Sequence changes in a minibinder against Dictyobacter ferrochelatase

The target is ferrochelatase from Dictyobacter.

Target sequence: MANKHVGVMLMTYGSPATQEDIPAYIKNVYGGREPSEEVLTEFRRRYALIGGSPLIRITREQAQALEEELNTSSADGTTYHVTAGMRFSPPFVADMVPETASGAQSLVGIIMSPQYSRLL

Starting binder sequence: NPYAYSDEEIEEAAEYLKKLAPDEEVKIVPADSADKKVDKKKDKKNLYLIYSKGGKLTLKIIVKAIKSL

Folding the sequences together gives this model.
């Protein structure tokens, strides 16, 4: 029997990577509708106060740690590849599916962020 | 509780994943159901969506949930 390969994607809401990404990010969250000047101003203010968002780095680190643990603790020859995909910012879930699914008999999505549909 | 998802939020995420892998049925699995076996289709790629029922998703919890599939 061939060894099983499992693709895993950690899924988060996403965040802008830089100040320059904020308008496109909010437009994605709004389903394509342009954000108002008030929304842009407030988001930029909050983003600057925290010095940017660590979400992309943290999620990538979590994916690496999960992959290492799954493969190290595998007892039946199953192998794992873990990626990170974001709903509203790069790396997008849709763009990461081919890598995650490559050679995989199963795909697993892990919802990492409870703010997936939160309204602010 | 920031980890409590509504049924609507979970279904929305499942529909999104189904659009990306349309030949697969999405099976929704709570992270804390590691002792429960999920029915598998032997000839098809299975797609699972794991979510928290209210607790924080630690590495240990995620590993246990994935290995229970």

All structures and changes in binding described here are computed predictions rather than measurements.

Trial 1 applies P2E+Y5F to the starting binder, the first parent sequence, and predicted binding stays about the same. Binder Tyr5 rests against target Ile111, Ser113 and Pro114 and hydrogen-bonds to the Ser113 backbone. Phe5, lacking the hydroxyl, loses that bond and the Pro114 contact, while Glu2 gives up the binder's marginal contact with target Pro114 and Gln115. These interactions appear dispensable, but only changes that improve the prediction are carried forward, so the parent sequence stands.

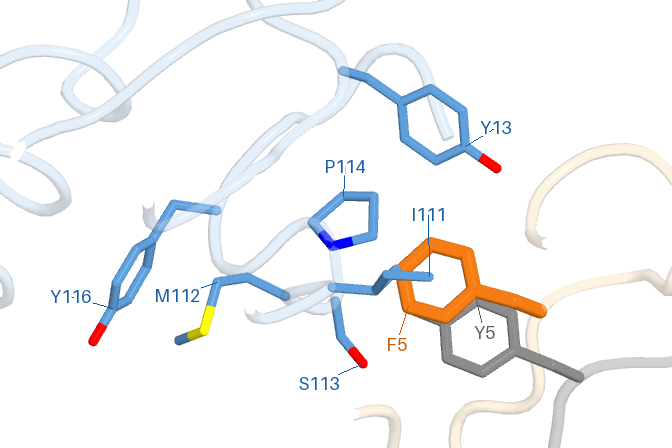
Y5F is shown near target Ile111, Ser113 and Pro114, with the old side chain in gray, the new one in orange and target residues in blue. Throughout, dashed lines are the polar contacts of just the one model drawn; the description keeps to bonds found in a majority of the models.

In trial 2, K67Q+L69R makes the modelled interaction weaker. Binder Lys67, on the second helix, lies against target Leu70 and hydrogen-bonds to Ser73, and binder Leu69 touches target Val108. The variant cannot be placed reliably, so its contacts are unknown. Either a charge beside the nonpolar valine or disturbed bonding to the serine could be responsible.

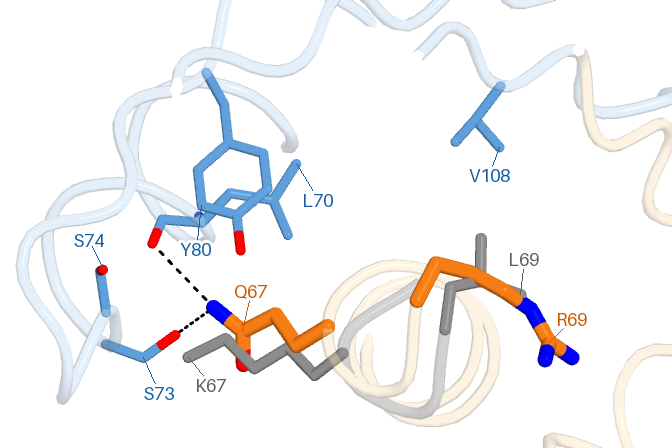
K67Q+L69R is shown with target Leu70, Ser73 and Val108.

Trial 3 introduces N46P+L47R, and the variant is predicted to bind more weakly. Both positions belong to a binder strand that pairs with a target strand: Asn46 makes backbone hydrogen bonds with target Gln105 and Leu107, and binder Leu47 leans on that same leucine. No dependable arrangement emerges for the variant. Proline has no backbone amide hydrogen and may interrupt the pairing, although its effect cannot be separated from that of the arginine.

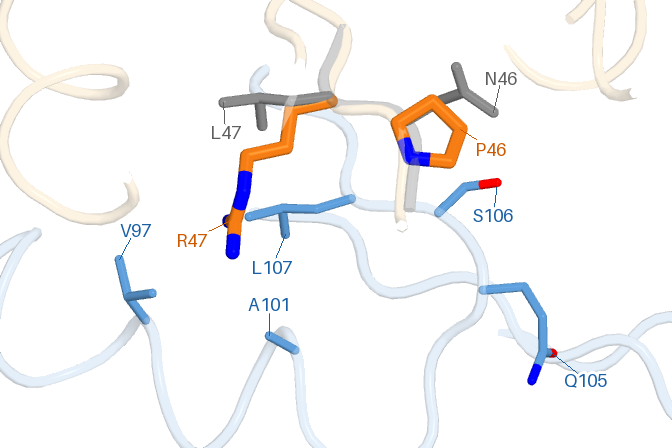
N46P+L47R is shown beside target Gln105, Ser106 and Leu107.

With K44M+I66F in trial 4, the modelled interaction gets much weaker. Binder Lys44 only grazes target Gln105, whereas binder Ile66 sits in a hydrophobic patch formed by target Val8, Leu70 and Ile110. How the variant would dock is uncertain. The more plausible cause is that a rigid aromatic ring does not fit the space occupied by isoleucine.

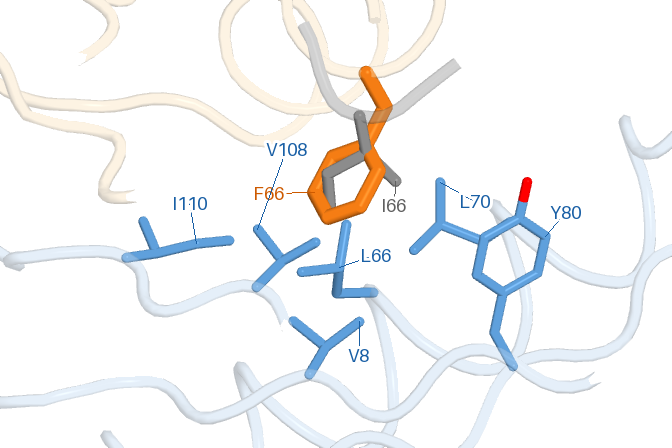
I66F is shown among target Val8, Leu70 and Ile110.

Trial 5, L47V+A65I, leaves predicted binding essentially unchanged. The smaller Val47 on the binder strand still reaches target Leu107, and binder position 65, on the second helix, has no lasting target contact as either alanine or isoleucine. Added hydrophobic bulk seems to offer little where it does not meet the target.

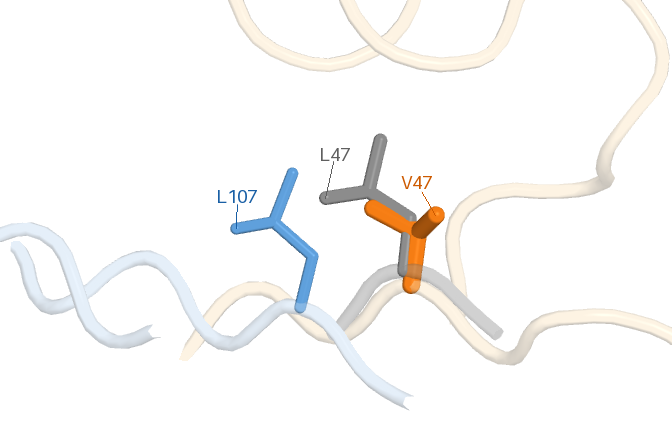
L47V is shown next to target Leu107.

The trial 6 variant, L49Y+I50L, is predicted to bind more weakly. In the binder strand, Leu49 contacts target Met11, Gly109 and Ile111. Binder Ile50 lies against target Val108 and Ile110 while its backbone hydrogen-bonds with Gly109 and Ile111. The model finds no trustworthy placement for the variant. Tyrosine may be too large or polar for its site, and leucine favors strands less than the beta-branched isoleucine, so either change could contribute.

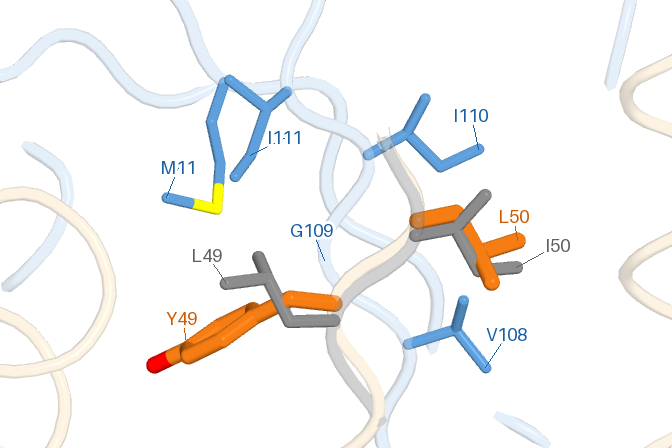
L49Y+I50L is shown with target Met11 and the strand from Val108 to Ile111.

Trial 7 makes the single change L47D, and the modelled interaction gets weaker. Like the leucine it replaces, binder Asp47 touches target Leu107, and it adds a hydrogen bond to that residue's backbone. However, the backbone bond between binder Asn46 and target Leu107 disappears. In this sequence, the new bond apparently does not make up for reduced strand pairing and a less hydrophobic side chain.

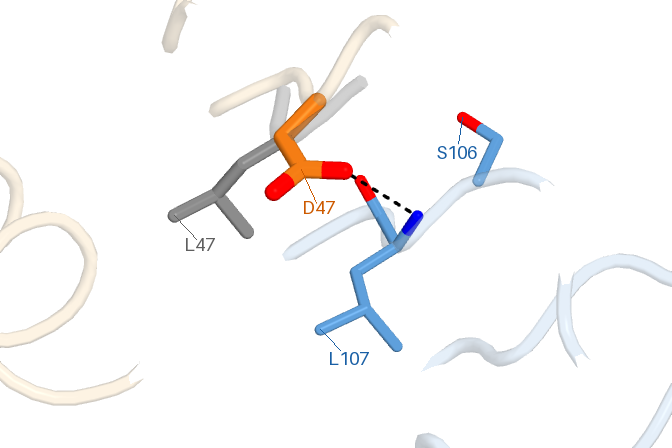
L47D is shown beside target Ser106 and Leu107.

In trial 8, E9N+A13G has little effect on predicted binding. On the binder's first helix, Glu9 has no stable partner, whereas Asn9 touches and hydrogen-bonds to target Tyr13. Binder position 13 exchanges a faint contact with target Ile111 for one with Met11. Binder Leu17 and Leu20 both gain target Leu107, and Leu20 also trades target Ala94 for Ala101. The helix seems to rearrange its contacts without net benefit.

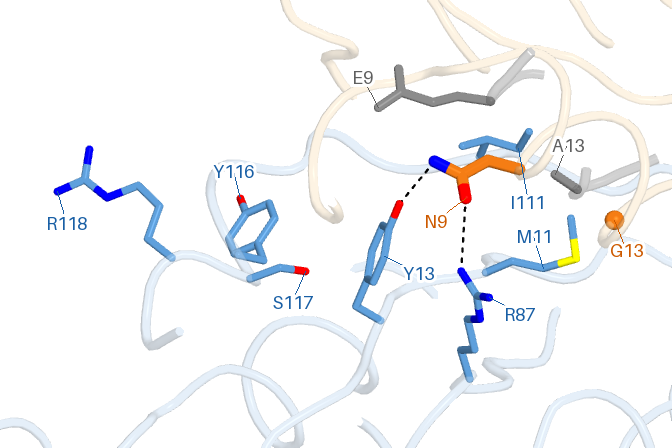
E9N+A13G is shown with target Met11, Tyr13 and Ile111.

Predicted binding also holds level with L59M in trial 9. Binder Leu59, on the second helix, contacts target Leu66, and the longer methionine reaches target Ala65 as well. Meanwhile binder Val63 loses its contact with target Glu69. The site appears to accept either nonpolar side chain, with the gain and loss perhaps cancelling.

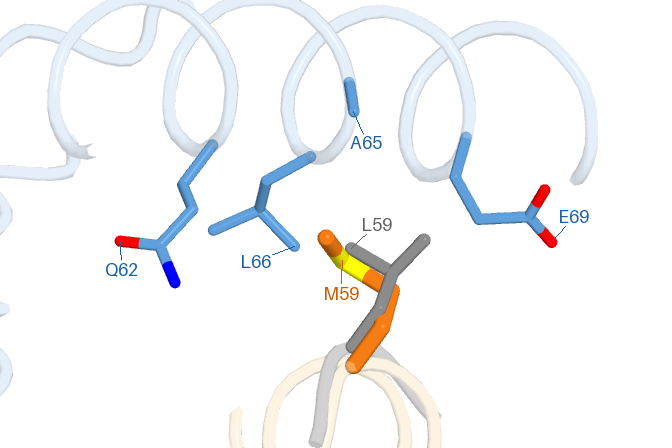
L59M is shown against target Ala65, Leu66 and Glu69.

Trial 10 reverses a charge with E12K, and the modelled interaction is about as strong as before. Binder Glu12, on the first helix, forms a salt bridge with target Arg87, while Lys12 finds no steady partner. Contacts of binder Tyr5 with target Pro114 and binder Lys67 with target Leu70 also lapse. The salt bridge therefore seems to contribute little, as is common when water competes for charged groups.

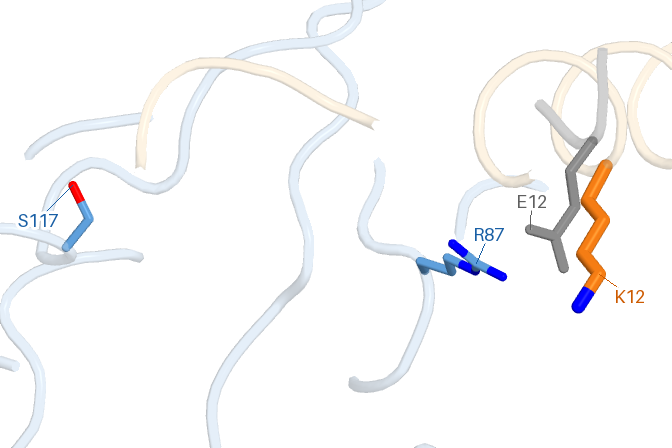
E12K is shown near target Arg87 and Ser117.

Trial 11 combines A21L+Y48F, and the variant is predicted to bind more tightly. Binder Ala21, in a loop, makes no persistent contact, but Leu21 reaches target Val97, which binder Leu20 relinquishes. On the binder strand, Phe48 preserves the tyrosine's backbone bonds with target Leu107 and Gly109 and its packing against Val108. Better coverage of the nonpolar Val97 may help, as may removing a hydroxyl near a hydrophobic surface, but neither change is tested alone. Both enter the parent sequence.

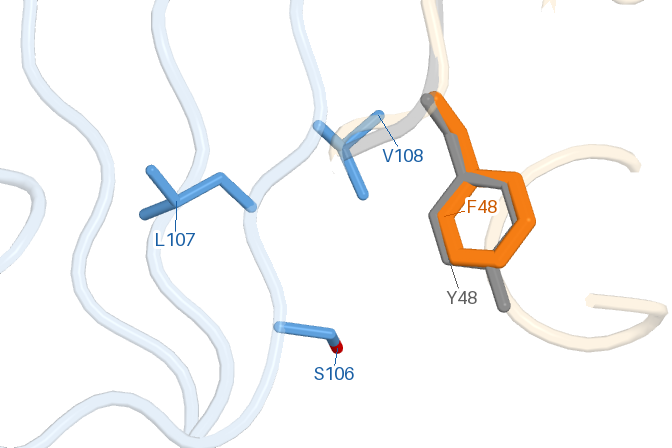
Y48F is shown with target Ser106, Leu107 and Val108.

With E11K+L47D in trial 12, the modelled interaction gets stronger. Binder position 11, on the first helix, has no steady target contact before or after. Asp47 again keeps the leucine's contact with target Leu107 and bonds to its backbone, while binder Asn46 loses its own bond there. This time Asn46 gains a backbone hydrogen bond to target Ser106, binder Lys45 shifts from target Ala101 and Ala104 to Ser106, and binder Tyr5 meets target Tyr13.

Because L47D alone was unfavorable in trial 7, the improvement presumably depends on Lys11, on the changes inherited from trial 11, or on a combination. The contacts do not distinguish these possibilities. E11K+L47D joins the parent sequence.

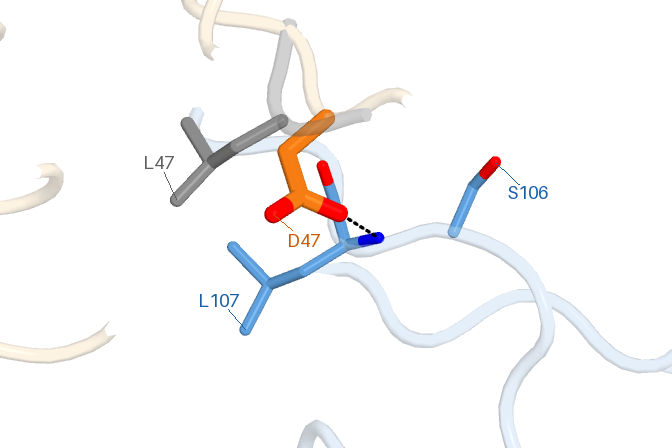
L47D is shown with target Ser106 and Leu107.

The trial 13 variant, A13G+I62V, is predicted to bind far more weakly. Binder Ile62, on the second helix, touches target Leu66, Ile110 and Met112, and the shorter valine no longer reaches Met112. Binder Gly13 loses the alanine's slight contact with target Ile111. Binder Tyr5, Leu49 and Tyr51 also separate from target Tyr13, Met11 and Ile111, respectively. A13G was tolerated alongside E9N, which points toward a gap left by the valine, although glycine could also loosen the first helix in this sequence.

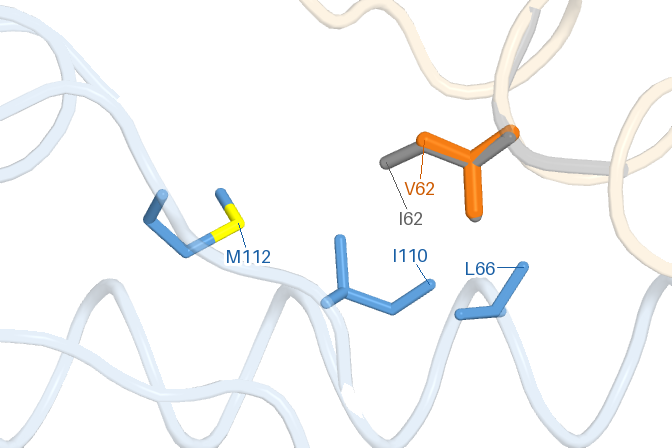
I62V is shown among target Leu66, Ile110 and Met112.

In trial 14, P2S+L49I makes the modelled interaction much weaker. Binder Leu49 spans target Met11, Gly109 and Ile111, but Ile49 retains only Ile111, which binder Ala13 now also rests against. Ser2 loses the binder's glancing contact with target Pro114. Since Pro2 was replaced without evident cost in trial 1, position 49 is the likelier cause. Isoleucine matches leucine in size but branches nearer the backbone, which suggests that shape matters here.

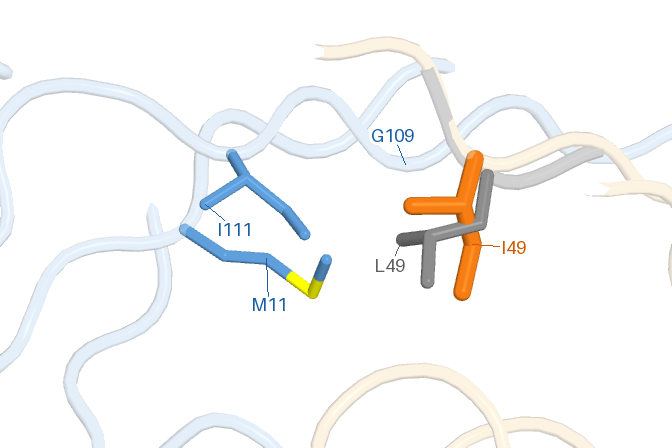
L49I is shown with target Met11, Gly109 and Ile111.

Trial 15 alters the same positions with P2Y+L49T, and predicted binding is again far weaker. The variant has no reliable bound arrangement, so its contacts cannot be compared. Threonine is shorter and more polar than binder Leu49 and would probably cover target Met11, Gly109 and Ile111 poorly. An effect of the bulky tyrosine, where binder Pro2 only brushed target Pro114, cannot be excluded.

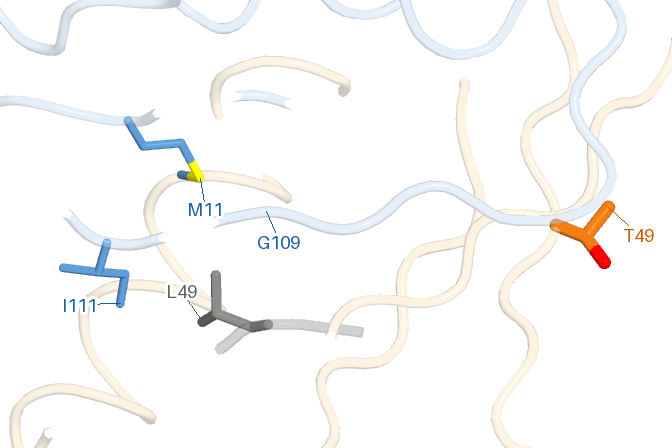
L49T is shown with target Met11, Gly109 and Ile111, the variant overlaid on the pose of the parent sequence.

For N46T+I66L in trial 16, the modelled interaction weakens sharply. In the parent sequence, Asn46 makes a backbone bond to target Ser106, and binder Ile66 fits among target Val8, Leu70 and Ile110. The variant's position on the target is unresolved. Together with trial 4, this suggests that the patch prefers the particular shape of isoleucine, though both trials include a second change and threonine may disturb the start of the binder strand.

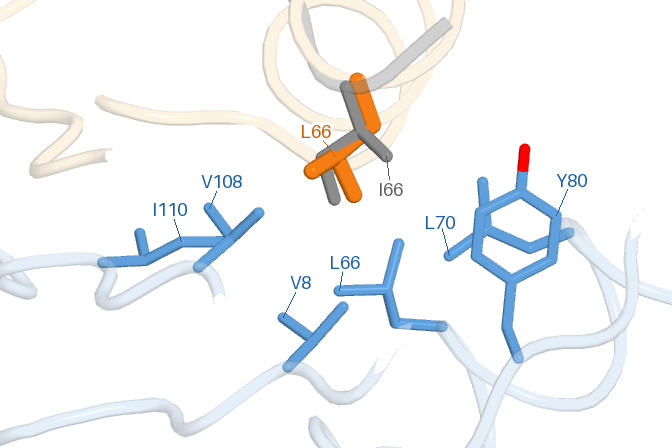
I66L is shown among target Val8, Leu70 and Ile110.

Trial 17 introduces D39E, and the variant is predicted to bind more tightly. The change lengthens an acidic side chain in a binder loop while keeping its charge. Neither residue makes sustained contact with the target, so the contacts do not explain the gain. The change is kept.

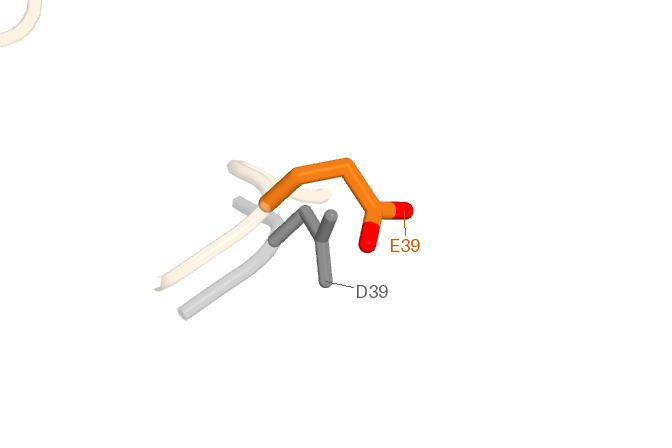
D39E is shown, with no target residue close enough to be drawn.

The best design overall carries E11K+A21L+D39E+L47D+Y48F. It is predicted to bind much more tightly than the starting binder, and its interface is modelled with confidence.

Final binder sequence: NPYAYSDEEIKEAAEYLKKLLPDEEVKIVPADSADKKVEKKKDKKNDFLIYSKGGKLTLKIIVKAIKSL

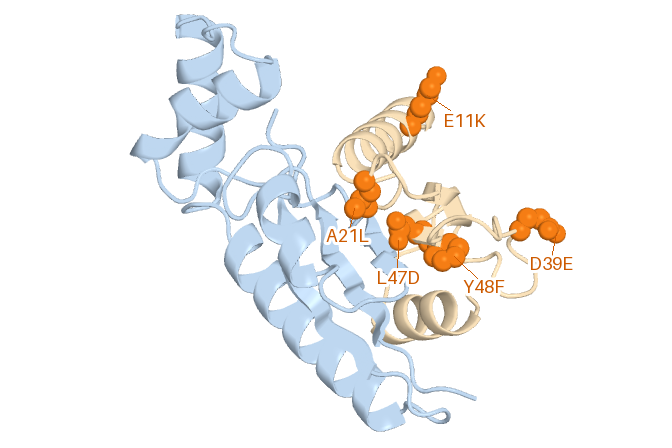
The whole final complex is shown with the target in pale blue, the binder in pale orange and the side chains that differ from the start as orange spheres.

Against this target, the predictions favor a binder strand whose backbone, at positions 48 and 50, pairs with target Leu107, Gly109 and Ile111, surrounded by closely fitted nonpolar side chains. On that strand they favor an aromatic residue at 48 against target Val108, leucine at 49 reaching target Met11, and isoleucine at 50 against target Val108 and Ile110. On the binder's second helix they favor isoleucine at 62 and 66, covering target Val8, Leu66, Leu70, Ile110 and Met112. Binder Leu21 extends the hydrophobic contact to target Val97 and is favored together with Phe48. Binder Asp47 is favored only in the company of Lys11, Leu21 and Phe48, and Glu39 helps for no visible reason.

The predictions argue against changing the size or branching of binder residues 49, 50, 62 and 66, putting proline in the pairing strand, or replacing binder Lys67 and Leu69 together, although all of this evidence comes from paired changes. They are largely indifferent to the peripheral polar contacts with target Tyr13, Arg87 and Ser113, which appear to matter less than the fit of the hydrophobic core.